Engineer: The target is Glutaredoxin 1, with this sequence: MDATIYTKENCVFCTRAKAVLEPYNPKILKLDEDFNREQFFEVFPTAKTFPQIIINGEKIGGFTELEQWMAFNKPDDSF

The starting binder is an antibody Fv: VH: EVQLLESGGGLVQPGGSLRLSCAASGFTLSSYSMAWVRQAPGKGLEWVSLLDRLGGYTYYADSVKGRFTISRDNSKNTLFLQMNRLRVEDTAVYFCVREPLQYPGVFDLWGRGTLVTVSS VL: DIQMTQSPSTLSASVGDRVTMTCRASQTVEDNLAWYQQKPGKAPKLLIYQASSLQSGIPSRFSGSGSGTEFTLTISSLQPDDVATYYCQQADSTYTFGLGTKVEIK

Modelled complex:
Amino acid sequence: MDATIYTKENCVFCTRAKAVLEPYNPKILKLDEDFNREQFFEVFPTAKTFPQIIINGEKIGGFTELEQWMAFNKPDDSF
Amino acid sequence: EVQLLESGGGLVQPGGSLRLSCAASGFTLSSYSMAWVRQAPGKGLEWVSLLDRLGGYTYYADSVKGRFTISRDNSKNTLFLQMNRLRVEDTAVYFCVREPLQYPGVFDLWGRGTLVTVSS
Amino acid sequence: DIQMTQSPSTLSASVGDRVTMTCRASQTVEDNLAWYQQKPGKAPKLLIYQASSLQSGIPSRFSGSGSGTEFTLTISSLQPDDVATYYCQQADSTYTFGLGTKVEIK
């Protein structure tokens, strides 16, 4: 799984998203270190919040969408 | 009926330890992110700790980091808060709370609270 | 640390009045803001999440508005059951609560 997280400082959902994706060695980008707000809105023109997550080249959204994505795309129910 | 019920509060001297329990009924505790929020007598609310449902990651307020440990026992459907090296400023009613699945960052279910008093 | 400032500290109004209270964050919290109602001796109850979304089971006389740093909770027609302290809470950087607005009926 290729995961990229667009983050900002002092962001609780960014911290939680990084933790959830940590086993997959995500690429972590930081506002004002790796990109600015103009560049952020060029990539995510409709996003209103941080984080924003890309998995396997697909924009999946923020933390709420990540939790939903993990529940449906990475189930471990021990069939 | 979904409920949270805290227990384990009491009077303890500074430097002491106490373990709070929170029994969940009407839902599976491990399916939700769970947290502790405290309220000093006559004061406002302060978030203490969160246990994330995804991966079981734990988070702590700076004021308790290194002294408190949040955990759960899924077989008992129970959340815990281990409090070590207690201080007078830890005196509060401690609430067990649940984060909803659809909109994290808020707490939609609260227990009735358990009082912890730290004094010599 | 984000500071959450609520005003007024205490609000007295008559039954049927429209009441408003405000919550101000020291920096933007986007729409990551909630409102809670707490009655004496009881646990808080969630009223509003994501700044303006009404929690299930909460009367429609409660509404929330605002974004960024300024937020308002409104009770369109104050009822006796609304006597309580109201707290705002941000979840953008950790989880911080305001000090509350106590609502009384005069």

Where does it sit?

Analyst: On a mostly helical surface comprising V12, F13, T15, R16, A19, V20, R37, F63, T64, E67, Q68, M70 and A71, plus loop residues K8, N10, C11, K48 and T49. Residues labelled VH or VL are the binder's, the rest are the target's, and numbering runs sequentially along each chain. Every effect comes from a model's assessment of the interface, so structures and outcomes are computed, not measured.

Engineer: The first candidate combines VH G105V in CDR-H3 with VL Y95R in CDR-L3. What happens?

Analyst: Predicted affinity decreases sharply, and the model cannot place the binder reliably. VH G105 only grazes F13 and R16, while VL Y95 packs against V12 and hydrogen-bonds to R16. Valine may crowd the site, and arginine may repel R16, but their effects cannot be separated here.

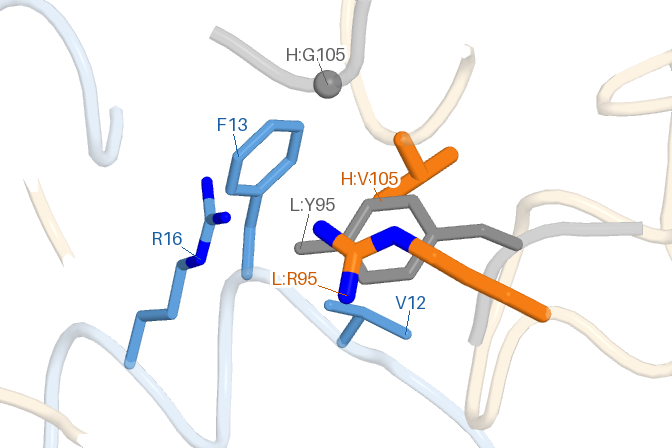
VL Y95R and VH G105V near V12, F13 and R16, with old side chains gray, new ones orange and target residues blue. Dashes in these pictures mark polar contacts in a single prediction; a bond that most other predictions lack is treated as absent in the text.

Engineer: And VL Y95S alone?

Analyst: The predicted effect is strongly negative, with no trustworthy pose. Serine keeps a hydroxyl but is probably too short to reach R16 or cover V12. Tyrosine's ring and reach both seem to matter.

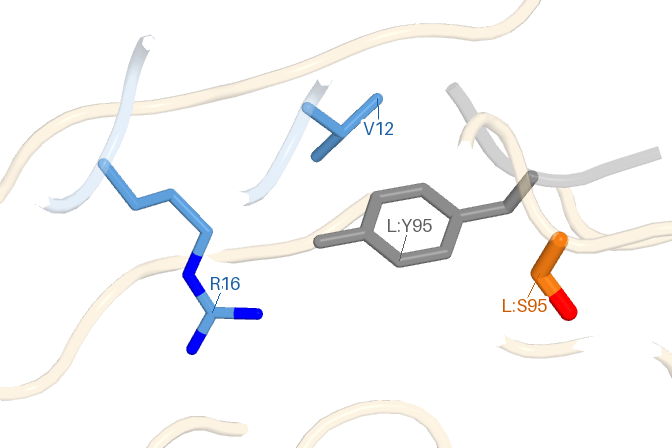
VL Y95S beside V12 and R16.

Engineer: What about VH Y57K with VH Y59M, in CDR-H2?

Analyst: This is a poorer predicted binder, and its placement is uncertain. VH Y57 rests on A19 and hydrogen-bonds to its backbone, while VH Y59 lies against T15 and R16. Flexible chains may cover this helix less well than flat rings, though either substitution could be responsible.

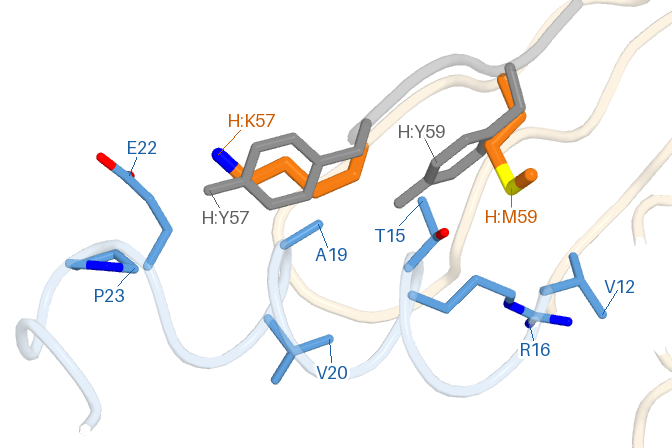
VH Y57K and VH Y59M with V12, T15, R16, A19, V20, E22 and P23.

Engineer: How does VH L50W with VH Y59Q fare in the same loop?

Analyst: Predicted affinity decreases greatly, and no dependable pose emerges. Both original residues pack against R16. Tryptophan may be too bulky for the leucine's space, while glutamine gives up an aromatic face.

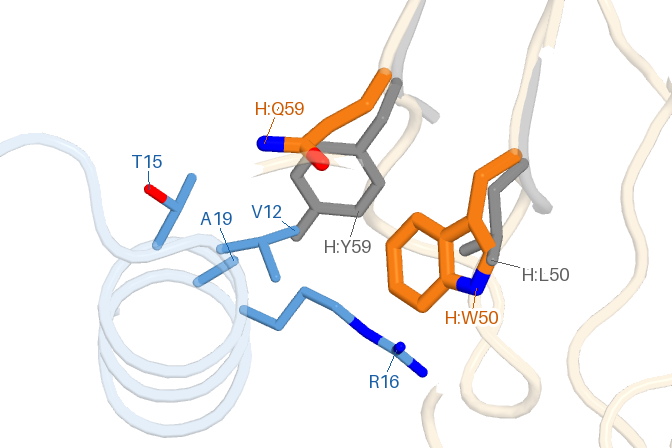
VH L50W and VH Y59Q, overlaid on the earlier design's pose, near V12, T15, R16 and A19.

Engineer: And VH P104W in CDR-H3?

Analyst: The predicted effect is heavily negative, leaving the binding geometry unresolved. Proline nestles against F13, F63 and T64. I infer that this largely hydrophobic patch suits a compact ring, and proline may also hold the loop in shape.

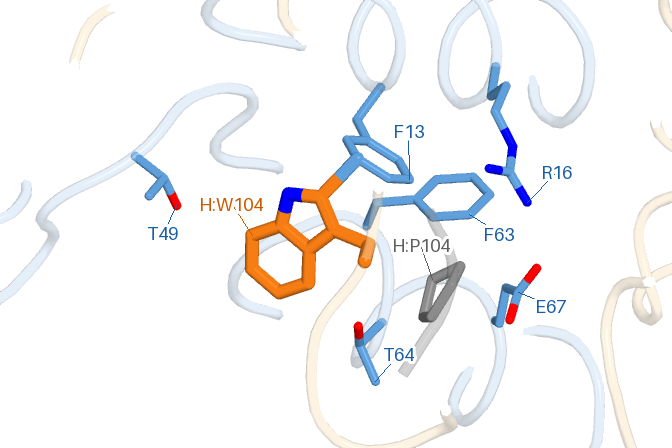
VH P104W among F13, R16, T49, F63, T64 and E67.

Engineer: What does VL S93T do in CDR-L3?

Analyst: Predicted affinity increases, and this candidate becomes the working design. Serine packs against N10 and hydrogen-bonds to its backbone, whereas threonine keeps only the packing. The contacts therefore don't explain the gain, although a branched side chain might steady the loop.

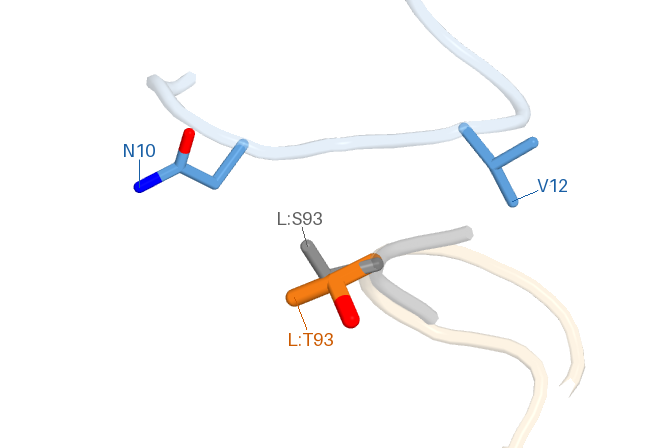
VL S93T next to N10 and V12.

Engineer: On that background, what about VH L101Y in CDR-H3?

Analyst: It is a poorer predicted binder, so leucine stays. Either residue merely brushes T64 and Q68. Elsewhere, VL T93 gains a backbone hydrogen bond with V12, and VH E99 is no longer close to the like-charged E67. Both changes sound helpful, so the loss remains unexplained.

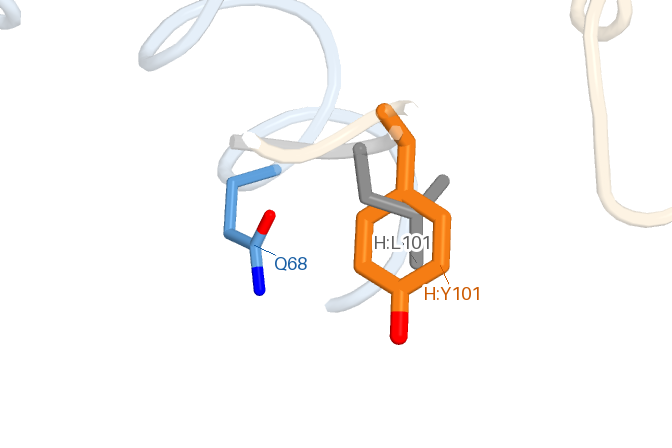
VH L101Y near Q68.

Engineer: And VL N32L in CDR-L1?

Analyst: The predicted effect is positive, and it joins VL S93T in the working design. Asparagine makes only glancing contact with F13 and T49, while leucine packs against T49. A nonpolar side chain of similar size plausibly fits better against that threonine's methyl group.

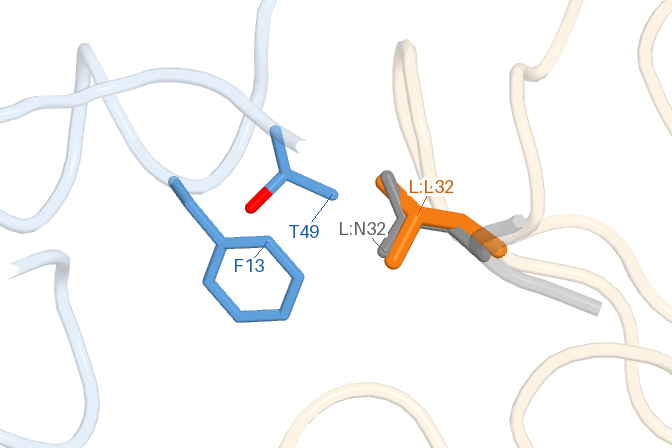
VL N32L beside F13 and T49.

Engineer: Suppose CDR-L3 takes VL D92Y and VL T93S together?

Analyst: Predicted affinity decreases steeply, with no reliable placement. VL D92 forms a salt bridge with K8 and a backbone hydrogen bond with V12, and VL T93 sits against N10. Tyrosine cannot supply the charge. Since the starting design accommodates serine, I suspect the lost aspartate more, but it isn't isolated.

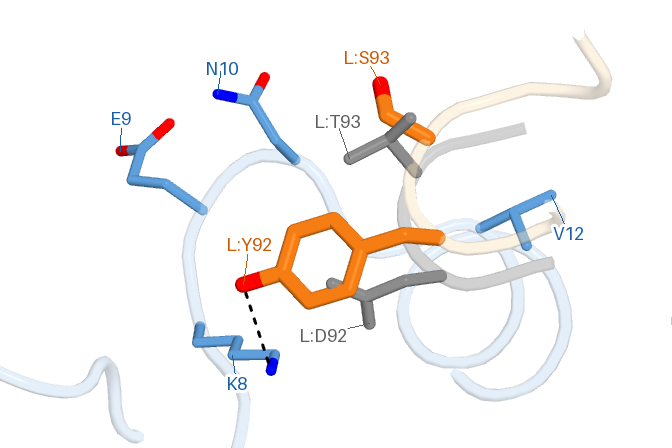
VL D92Y and VL T93S with K8, E9, N10 and V12.

Engineer: What if VL D92Y comes with VH E99W in CDR-H3?

Analyst: That is a much poorer predicted binder, again without a credible pose. It removes the acid that VL D92 offers K8 and the one VH E99 offers R16. Any relief from VH E99's repulsion with E67 apparently fails to compensate.

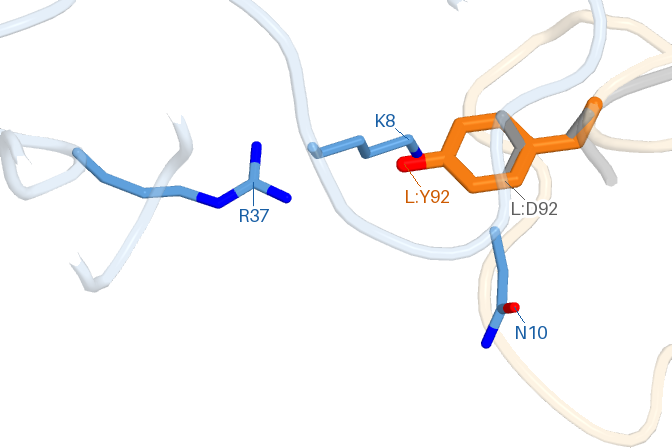
VL D92Y, overlaid on the earlier design's pose, near K8, N10 and R37.

Engineer: How about VH L50D alone?

Analyst: The predicted effect is strongly negative, and the model settles on no convincing arrangement. Leucine packs against R16, which already pairs with VH D52 and VH E99. Another acid might seem complementary, but it probably crowds negative charge together while removing nonpolar support.

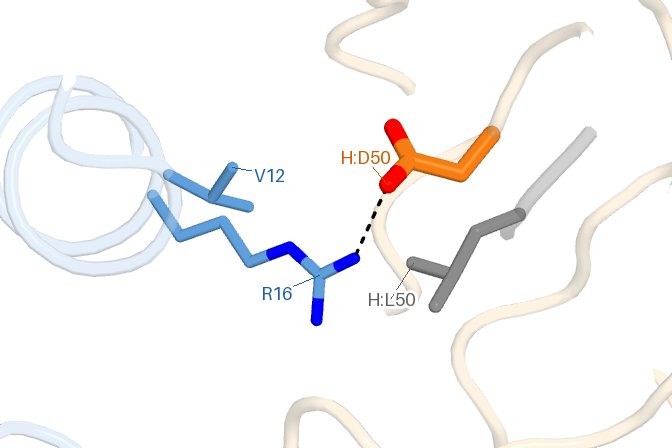
VH L50D near V12 and R16.

Engineer: And VH E99M with VL T94W in CDR-L3?

Analyst: Predicted affinity decreases by a wide margin. Methionine scarcely reaches R16, so that salt bridge disappears. Tryptophan packs against V12 and T15, where threonine only skims V12, and VL T93 gains a hydrogen bond to the N10 backbone. The lost charge pair may outweigh these additions, though tryptophan could carry its own cost.

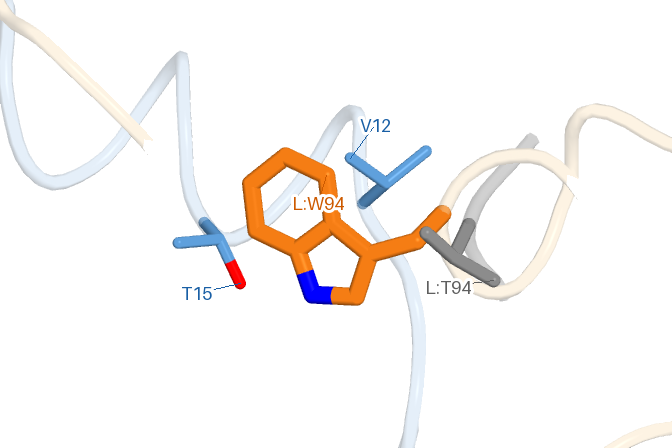
VL T94W against V12 and T15.

Engineer: What does VH Y59Q do by itself?

Analyst: It gives a poorer predicted binder. In the working design, tyrosine packs against R16, whereas glutamine just grazes V12, and VL L32 also loses its packing with T49. This suggests the ring helps seat the arginine, consistent with both earlier candidates that replace it.

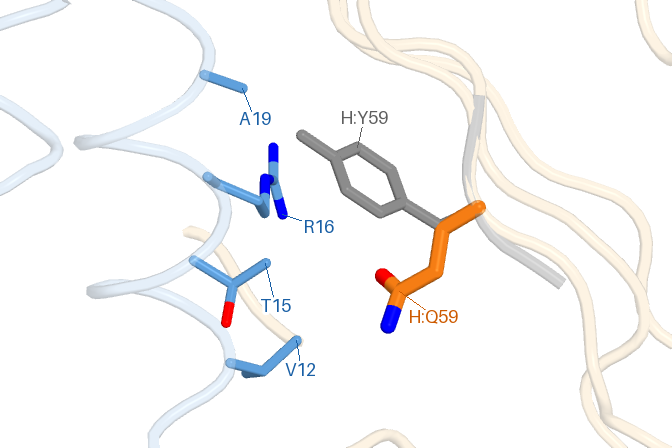
VH Y59Q with V12, T15, R16 and A19.

Engineer: What about VH L54I with VH Y57H in CDR-H2?

Analyst: Predicted affinity increases, and both enter the working design. Leucine here contacts V20, E67 and M70, and isoleucine extends that packing to A71. Histidine preserves tyrosine's packing and backbone hydrogen bond at A19, although VH S33 loses its hydrogen bond to R16. A closer hydrophobic fit is plausible, but neither substitution earns the credit alone.

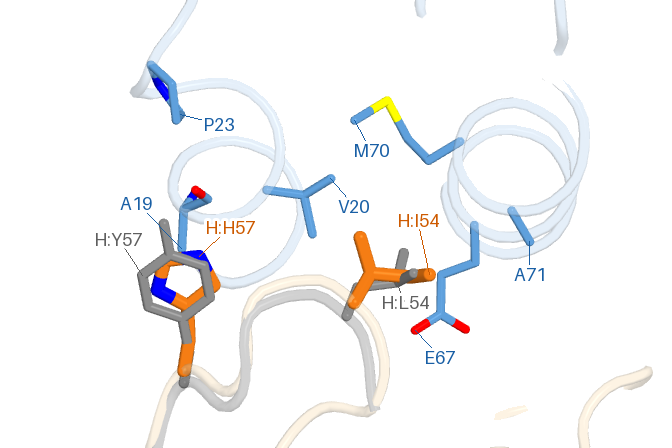
VH L54I and VH Y57H with A19, V20, P23, E67, M70 and A71.

Engineer: And VH Q102D in CDR-H3?

Analyst: Predicted affinity is essentially unchanged, so glutamine stays. It lightly touches T64, and aspartate lightly touches T64 and Q68. The position seems too peripheral for this change to matter.

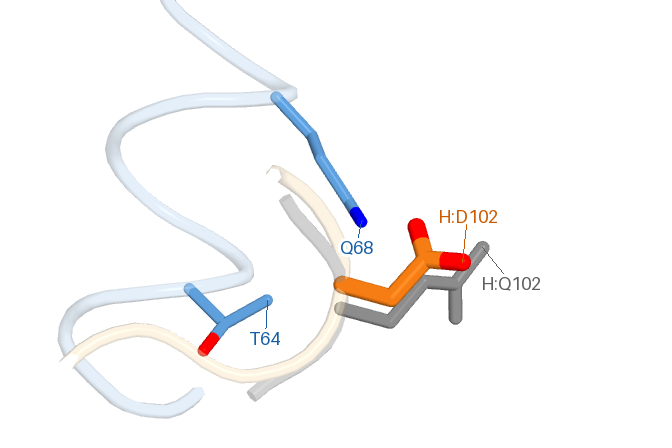
VH Q102D near T64 and Q68.

Engineer: Which design comes out best overall?

Analyst: The one carrying VL S93T, VL N32L, VH L54I and VH Y57H. It is a far better predicted binder than the start, with a confidently modelled interface, although the packing of VL L32 against T49 is no longer evident.

Its sequence is: VH: EVQLLESGGGLVQPGGSLRLSCAASGFTLSSYSMAWVRQAPGKGLEWVSLLDRIGGHTYYADSVKGRFTISRDNSKNTLFLQMNRLRVEDTAVYFCVREPLQYPGVFDLWGRGTLVTVSS VL: DIQMTQSPSTLSASVGDRVTMTCRASQTVEDLLAWYQQKPGKAPKLLIYQASSLQSGIPSRFSGSGSGTEFTLTISSLQPDDVATYYCQQADTTYTFGLGTKVEIK

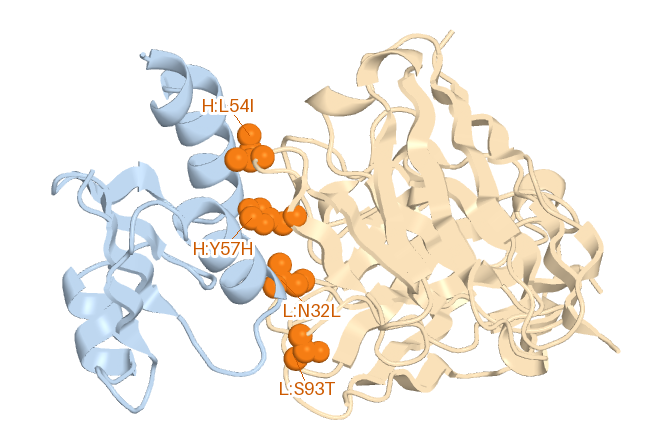
The whole final complex, with the target pale blue, the binder pale orange and side chains that differ from the start as orange spheres.

Engineer: So what does this target want from a binder?

Analyst: The predictions favor surrounding R16 with acids at VH D52 and VH E99, nonpolar support from VH L50, and aromatic rings at VH Y59 and VL Y95. K8 pairs with the acids VL E30 and VL D92, and E67 with the basic VH R53, though VH D52, VH R53 and VL E30 are never varied. Compact VH P104 suits the patch at F13, F63 and T64.

Around that core they favor modest changes: threonine at VL 93, leucine at VL 32 and, as a pair, isoleucine at VH 54 with histidine at VH 57. They argue against removing the rings around R16, putting an acid at VH 50 or adding bulk at VH 101 or VH 104. Every candidate that sacrifices VH E99 or VL D92 also has much lower predicted affinity, albeit always alongside another substitution.